Target, probable cold shock protein A from bacteria: MQQGIVKWFNAEKGFGFISPDDGSADIFVHYTEIVGSGFRTLEEDQRVEFEVGRSAKGLQAQRVTLLGA

Starting nanobody, numbered sequentially along the chain: QVQLVESGGGLVQPGGSLRLSCAASGSITDDYLYGWYRQAPGKQRELVAHIFGGDSLNYADSVKGRFTISRDNAKNTVYLQMNSLKPEDTAVYYCNEQDVSGGSYSSDGSGENDSWGQGTQVTVSS

Folding the sequences together gives this model.
Amino acid sequence: MQQGIVKWFNAEKGFGFISPDDGSADIFVHYTEIVGSGFRTLEEDQRVEFEVGRSAKGLQAQRVTLLGA
Amino acid sequence: QVQLVESGGGLVQPGGSLRLSCAASGSITDDYLYGWYRQAPGKQRELVAHIFGGDSLNYADSVKGRFTISRDNAKNTVYLQMNSLKPEDTAVYYCNEQDVSGGSYSSDGSGENDSWGQGTQVTVSS
Repeated sequence: MQQGIVKWFNAEKGFGFISPDDGSADIFVHYTEIVGSGFRTLEEDQRVEFEVGRSAKGLQAQRVTLLGA
Repeated sequence: QVQLVESGGGLVQPGGSLRLSCAASGSITDDYLYGWYRQAPGKQRELVAHIFGGDSLNYADSVKGRFTISRDNAKNTVYLQMNSLKPEDTAVYYCNEQDVSGGSYSSDGSGENDSWGQGTQVTVSS
């Protein structure tokens, strides 16, 4: 699991990008990877924990969890 | 299907500026993610910048503060303004259009998207 900050997320289109804490390139996140139920969305500047997954089309964030508290 | 043609590359000294253009043969739409990627010799293609809509921007850390991505829908063109260029920015720069609403995103050119053009060479050398 890695940590990062939500760069931006478009709730209408259901995707956005996360800036990883380790300084690696911004990583794509699709709403279907956000852990939880109901409205799966992110907001700019939220802290998240995630895994980096490789799909057939490249890298993306998986199992994205908001880090609260 | 839209065709993308890159232009505006060249040879510049460190600290110089270039503006790259990516002309689309069709309409640029708010439904797609437009991006610039670059590939140096012997390295993998890497993301430089993306734009979605008019204001959803992301940049690689190595170019933040120096590069600006923008789009002009009237001209069907995406731009990359490159300032404070460094030798490590030397690469062939490619423009890309992706429909990412279904989760089909290619972050480094390793996916099955083969709509990359010839690219435009940027060389930063003292």

All structures and binding outcomes here were estimated by computation, and none was measured.

## Design 1: CDR2 and CDR3

The first design made F52→L/S56→P/Y59→T in the binder's CDR2 and Y105→F in CDR3. Its parent, the starting nanobody, could not be placed reliably on the target, so the old residues had no known partners. Checked in silico, the set looked like a downgrade. The variant's placement was also uncertain, and no single replacement could be blamed.

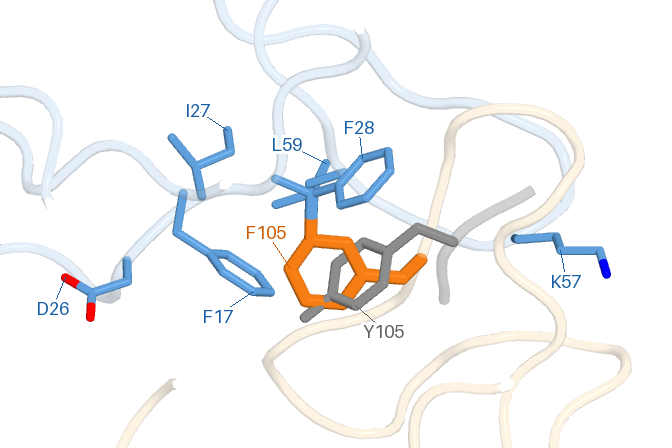
Binder Y105→F is shown with target F17, F28 and L59; in all close-ups the old side chain is gray, the new one orange and the target's residues blue. In every panel, a dashed line is a polar contact in that particular model; the text counts only contacts that most of the models share.

## Design 2: position 52

F52→W enlarged a CDR2 aromatic whose contacts were unknown. A quick computational pass suggested that it hurt binding. Tryptophan offers a broader ring face than phenylalanine, but here it produced no dependable pose.

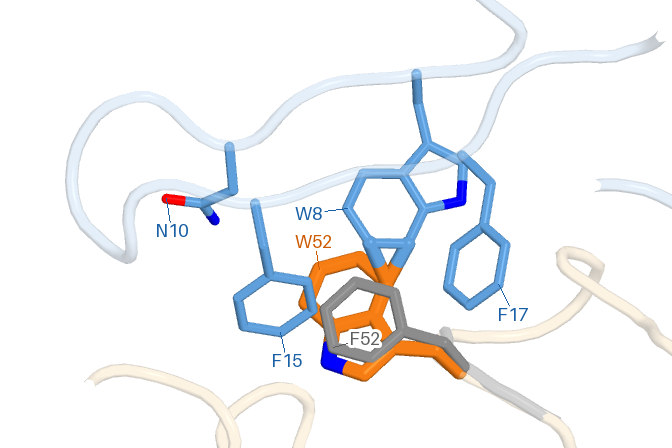
Binder F52→W is shown with target W8, N10, F15 and F17, the old binder overlaid on the new pose.

## Design 3: two polar side chains

S56→E/G111→Q added a negative charge to CDR2 and an amide to CDR3, at positions with no established contacts. The sequence containing them was predicted to bind about as tightly as the parent. Its orientation remained unresolved, and the pair was not kept.

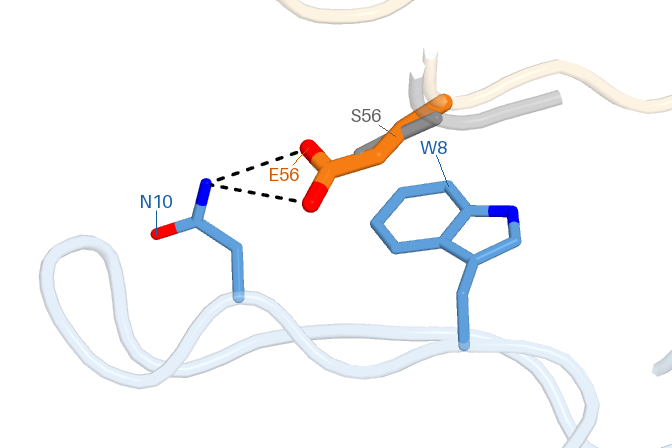
Binder S56→E is shown with target W8 and N10.

## Design 4: all three loops

L33→D/F52→L/G102→I/D108→E altered CDR1, CDR2 and CDR3, again without known partners for the old residues. Predicted binding trailed that of the parent. Burying a charge in place of leucine or removing an aromatic ring can be costly, but no reliable complex emerged to test either idea.

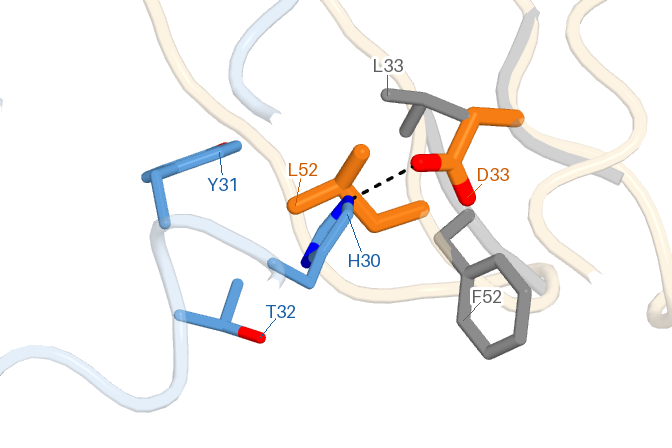
Binder F52→L and L33→D are shown with target H30, Y31 and T32, the old binder overlaid on the new pose.

## Design 5: position 112

E112→L exchanged a CDR3 acid, with no assignable contacts, for a hydrophobic residue. In silico, it looked like a wash. The leucine made no lasting contact with the target, which probably explained its lack of effect, and the parent stayed.

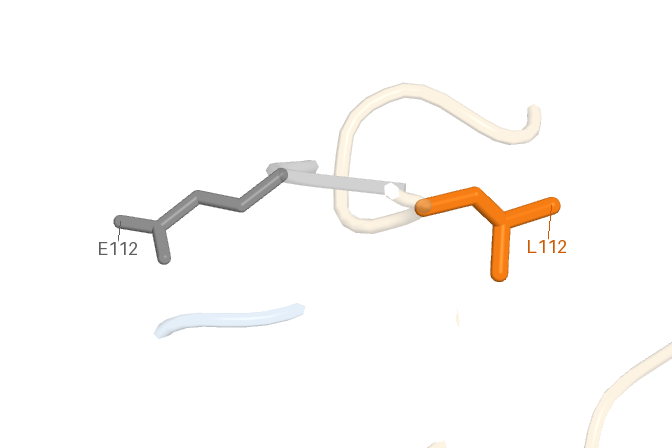
Binder E112→L is shown with the old binder overlaid on the new pose and no target residue near enough to draw.

## Design 6: positions 102 and 105

G102→M/Y105→H lengthened one CDR3 residue and gave another a smaller, more polar ring. Neither original had a defined partner. In the calculation, the pair seemed to hurt binding. The complex stayed too uncertain to show why.

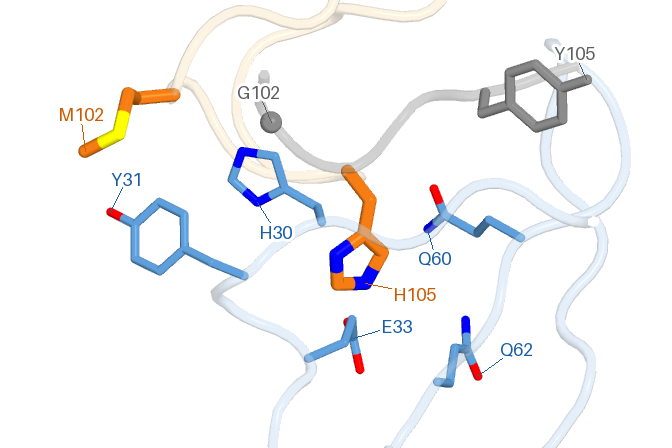
Binder Y105→H and G102→M are shown with target H30, Y31, E33, Q60 and Q62, the old binder overlaid on the new pose.

## Design 7: mostly aliphatic replacements

F52→I/S56→M/L57→I in CDR2 came with S101→Y in CDR3, all at sites of unknown contact. This sequence was predicted to bind more loosely than the parent. It found no trustworthy pose, so these hydrophobic residues did not suffice to define an interface.

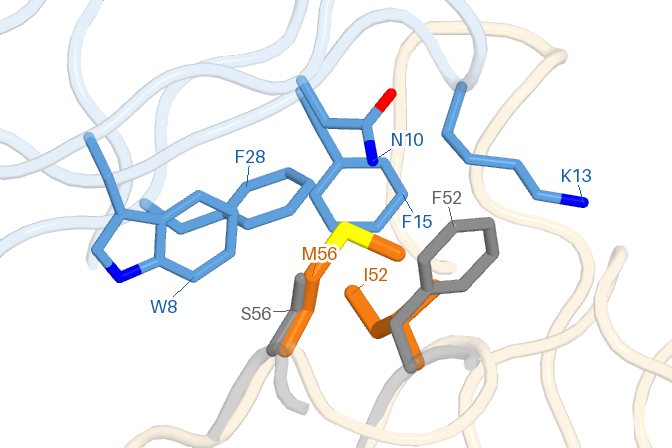
Binder F52→I and S56→M are shown with target W8, N10, K13, F15 and F28, the old binder overlaid on the new pose.

## Design 8: polar positions

D31→H/S101→R/S104→T/S107→T removed an acid from CDR1 and replaced three CDR3 serines, none with an identified partner. Computed binding fell behind the parent's. The set made the binder more positive, but without a settled pose the loss could not be tied to charge.

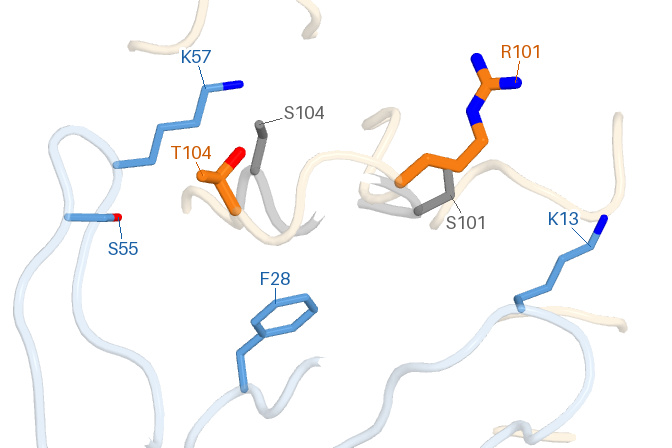
Binder S104→T and S101→R are shown with target K13, F28, S55 and K57.

## Design 9: position 103

G103→V put a branched side chain on a CDR3 glycine whose surroundings were undefined. Checked in silico, it looked like a downgrade. No clear pose resulted. Glycine allows backbone angles that valine resists, so the loop may have lost a useful shape.

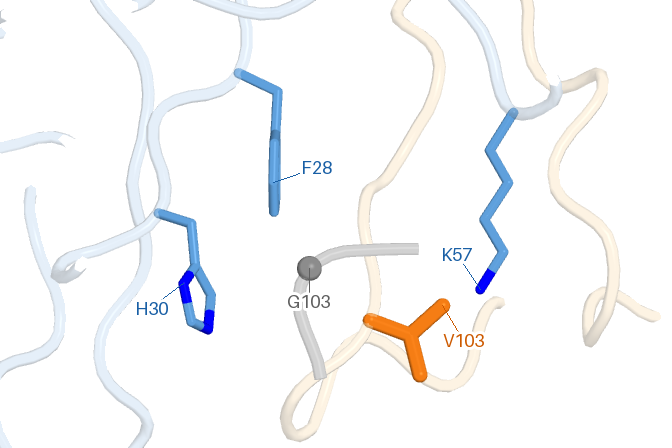
Binder G103→V is shown with target F28, H30 and K57.

## Design 10: three phenylalanines

L57→F/V100→F/G102→I/Y105→F made CDR2 and CDR3 more hydrophobic, at positions still lacking mapped contacts. A quick prediction suggested that this hurt binding. The added rings did not settle the binder on the target, and their separate effects were unknown.

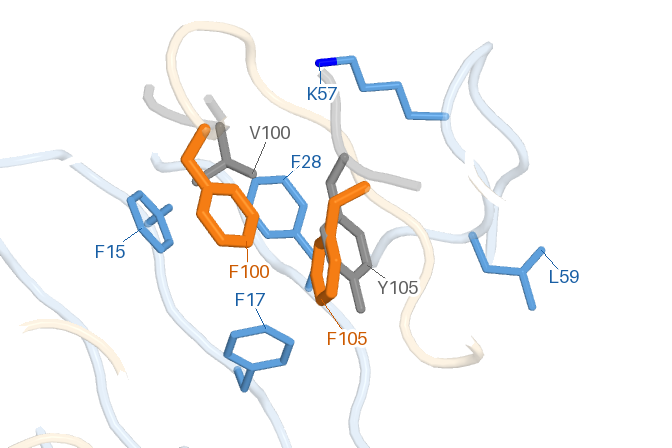
Binder Y105→F and V100→F are shown with target F15, F17, F28, K57 and L59.

## Design 11: positions 59 and 100

Y59→D/V100→I traded a CDR2 ring for an acid and added a carbon in CDR3. What the old residues touched was unknown. The sequence was expected to bind more loosely than the parent. Its pose gave no dependable explanation, and the starting nanobody remained the parent.

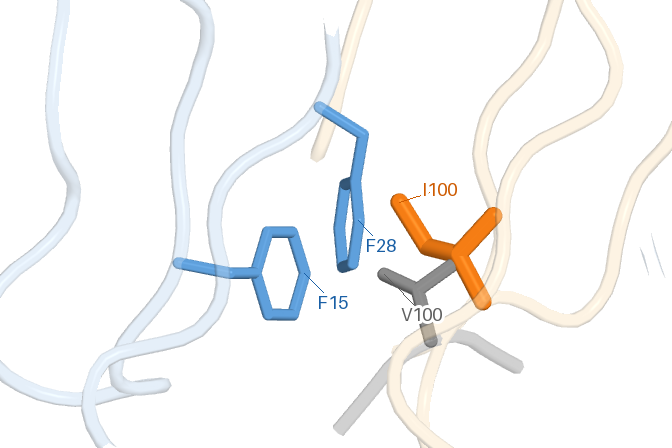
Binder V100→I is shown with target F15 and F28.

## Design 12: three aromatics and a lysine

F52→W/S56→K in CDR2 were combined with S104→W/S107→Y in CDR3. The old phenylalanine and serines had no established contacts. Predicted binding surpassed that of the parent, and all four replacements were carried forward.

The complex now had a well-defined pose. Binder W52 lay against target W8, N10 and F15, and binder K56 also rested on target W8. Binder W104 spread across target G53, R54, S55 and K57 through Q60. Binder Y107 touched target D26 and L59 and hydrogen-bonded to the backbone of target D26 and F28.

Large rings probably suited these sites because they could cover exposed aromatics and flat, glycine-containing strands that serine could hardly reach. No one replacement could take the credit. F52→W had been unfavorable alone in design 2, so any benefit from it apparently depended on its companions.

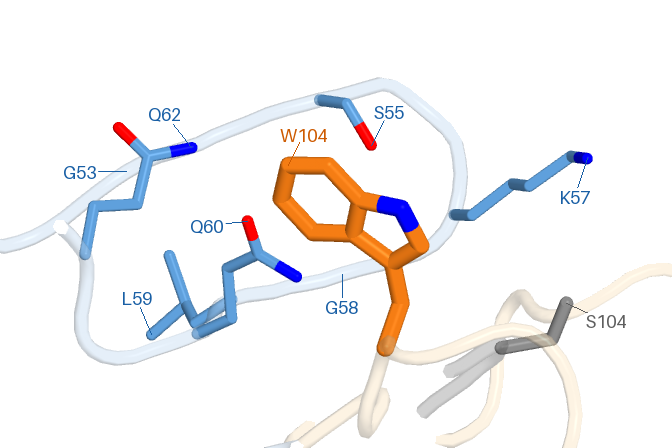
Binder S104→W is shown with target G53, S55, K57, G58, L59, Q60 and Q62.

## Design 13: position 105

Y105→F removed the hydroxyl from a CDR3 ring that sat against target F17 and F28, while its backbone hydrogen-bonded to that of target L59. In silico, this looked like a wash, and the parent was retained. Phenylalanine kept all those interactions, suggesting that the hydroxyl contributed little.

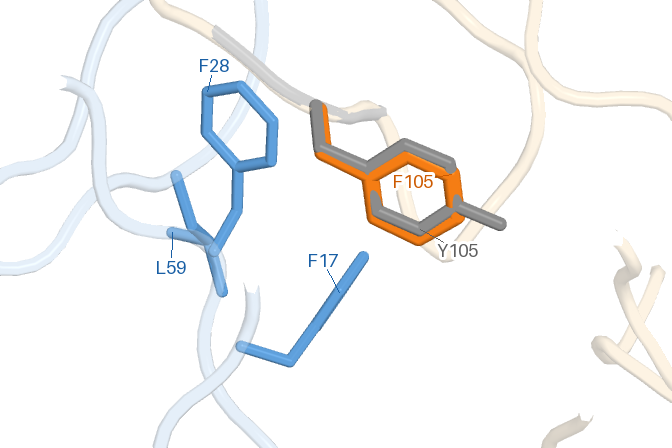
Binder Y105→F is shown with target F17, F28 and L59.

## Design 14: position 106

S106→K replaced a CDR3 serine that only grazed target K57 and G58. In the calculation, it seemed to hurt binding severely. The defined pose was lost and the parent stayed. A long, positive side chain may have been repelled by target K57 or crowded the loop between the binder's aromatics. Even a position with little contact could evidently be sensitive.

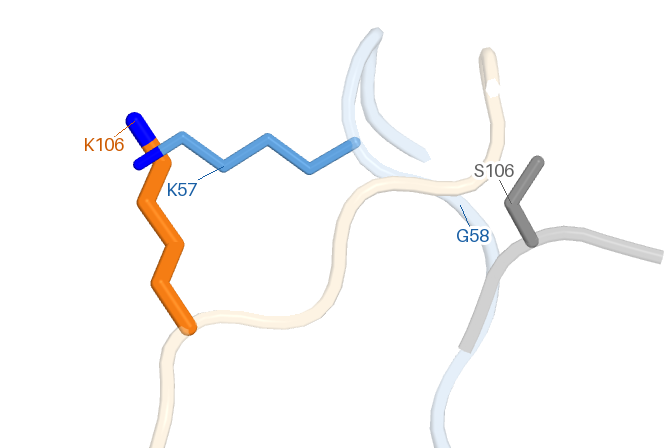
Binder S106→K is shown with target K57 and G58, the variant overlaid on the parent's pose.

## Design 15: both tryptophans and two other sites

This design made W52→Y/L57→T/W104→S/E112→D. Binder W52 had covered target W8, N10 and F15, and the backbone of binder L57 had hydrogen-bonded to target K7. Binder W104 had spanned much of the target stretch from G53 to Q60, while binder E112 had no persistent partner.

The sequence was predicted to bind far more loosely than the parent, and was dropped. It could no longer be placed reliably. Losing the broad ring of binder W104 was a plausible cause, although the other replacements could have contributed.

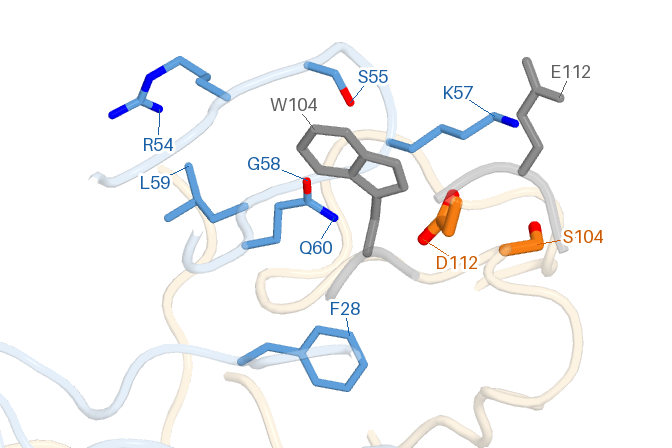
Binder W104→S and E112→D are shown with target F28, R54, S55 and K57 through Q60, the variant overlaid on the parent's pose.

## Design 16: positions 33 and 105

L33→I/Y105→F changed a CDR1 leucine that touched target F17 and the CDR3 tyrosine that met target F17, F28 and L59. Computed binding exceeded the parent's, and this design became the new parent.

Binder I33 reached target F15 as well as F17, while binder F105 preserved the tyrosine's contacts. Elsewhere, binder N58 gained a hydrogen bond to target D26. Since Y105→F alone had been neutral in the same parent, isoleucine was the likelier source of the gain, though it was not tested alone. Its branch lies closer to the backbone and may have fitted the target's rings better.

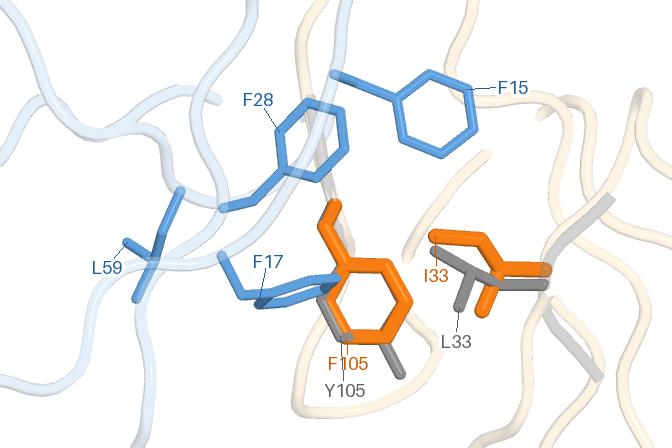
Binder Y105→F and L33→I are shown with target F15, F17, F28 and L59.

## Design 17: glycine at 105

F105→G removed the binder ring lying on target F17 and F28, at the residue whose backbone paired with target L59. Checked in silico, it looked like a large downgrade. The pose became uncertain, and phenylalanine was kept. Glycine could in principle still form the backbone bond, so the loss probably came from the missing ring or a floppier loop. Both fitted the earlier equivalence of tyrosine and phenylalanine.

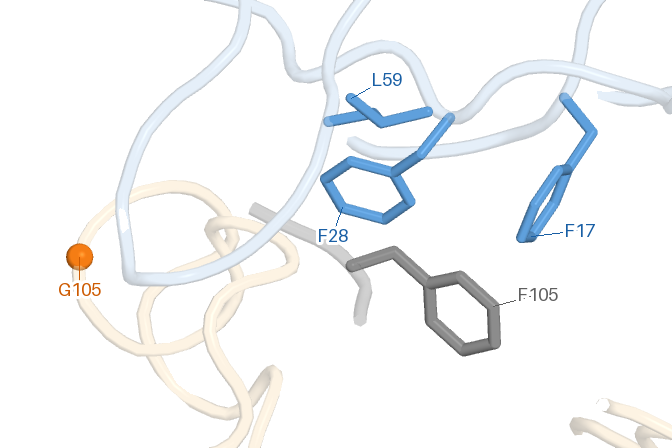
Binder F105→G is shown with target F17, F28 and L59, the variant overlaid on the parent's pose.

## Design 18: position 58

N58→S shortened the CDR2 residue that hydrogen-bonded to target D26. A quick computational pass suggested that it helped binding, and it was carried forward. Serine bonded to the same aspartate, so the contacts did not explain the gain. A compact hydroxyl may simply have made that bond with less strain.

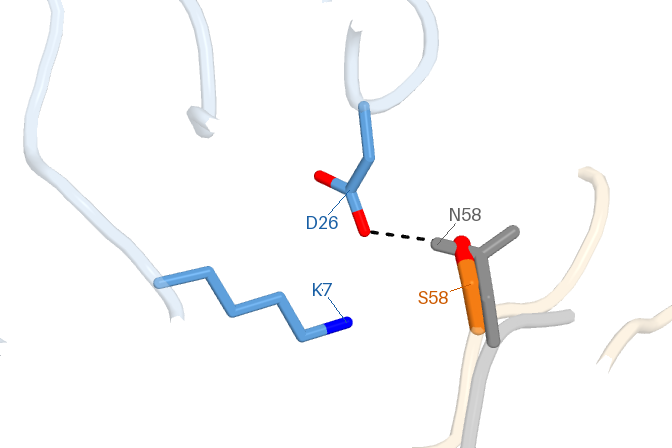
Binder N58→S is shown with target K7 and D26.

## Design 19: positions 52 and 53

W52→Y/G53→S changed neighboring CDR2 residues. In this parent, binder W52 touched target W8, N10, K13 and F15, whereas binder G53 had no regular contact. The sequence was predicted to bind more loosely, and the parent stayed.

Tyrosine still met target W8 and F15 and formed a hydrogen bond to N10, but no longer reached K13. The serine found no stable partner. The new bond may not have repaid the smaller ring surface, or serine may have restricted the loop.

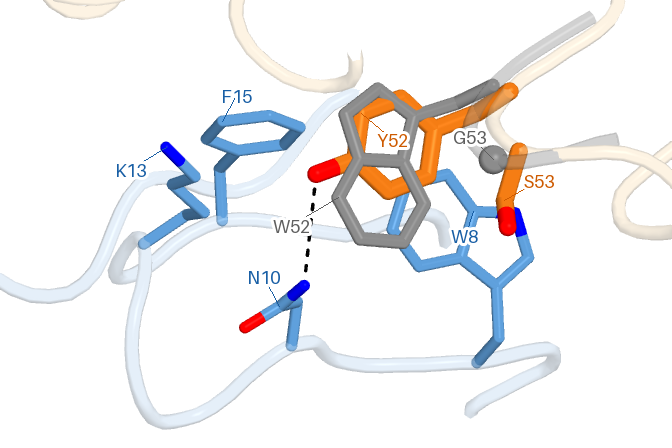
Binder W52→Y and G53→S are shown with target W8, N10, K13 and F15.

## What the predictions favored

Design 18 was the best overall, with a confidently modelled interface and far better predicted binding than the start. It carried L33→I/F52→W/S56→K/N58→S/S104→W/Y105→F/S107→Y.

Final sequence: QVQLVESGGGLVQPGGSLRLSCAASGSITDDYIYGWYRQAPGKQRELVAHIWGGDKLSYADSVKGRFTISRDNAKNTVYLQMNSLKPEDTAVYYCNEQDVSGGWFSYDGSGENDSWGQGTQVTVSS

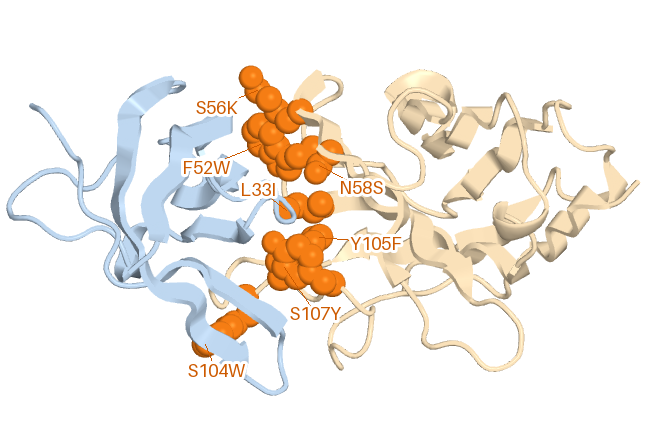
The final complex is shown with the target pale blue, the binder pale orange and the side chains that differ from the start as orange spheres.

The predictions favored covering the target's aromatic strands with hydrophobic side chains. Binder I33 met target F15, F17 and F28, supported by binder V100 on F15 and F28 and binder H50 on F17. Binder position 105 called for an aromatic ring, either phenylalanine or tyrosine. Two tryptophans extended this core: binder W52 over target W8, N10, K13 and F15, and binder W104 along the target segment from G53 to Q60. Binder K56 added contact with target W8.

Polar interactions surrounded the core. Target D26 was best served by serine at binder position 58, binder Y107 bonded to the backbone of target D26 and F28, and binder D31 formed a salt bridge with target K13. The backbones of binder L57, S101, G103 and F105 bonded to target K7, H30, Q60 and L59, respectively.

The predictions argued against glycine at binder position 105, lysine at 106 beside target K57 and, in the starting background, valine at 103. Less directly, since those replacements came in groups, they also discouraged shrinking either tryptophan. They favored a binder with broad rings and a snug branched residue on the target's exposed face, edged by well-placed hydrogen bonds.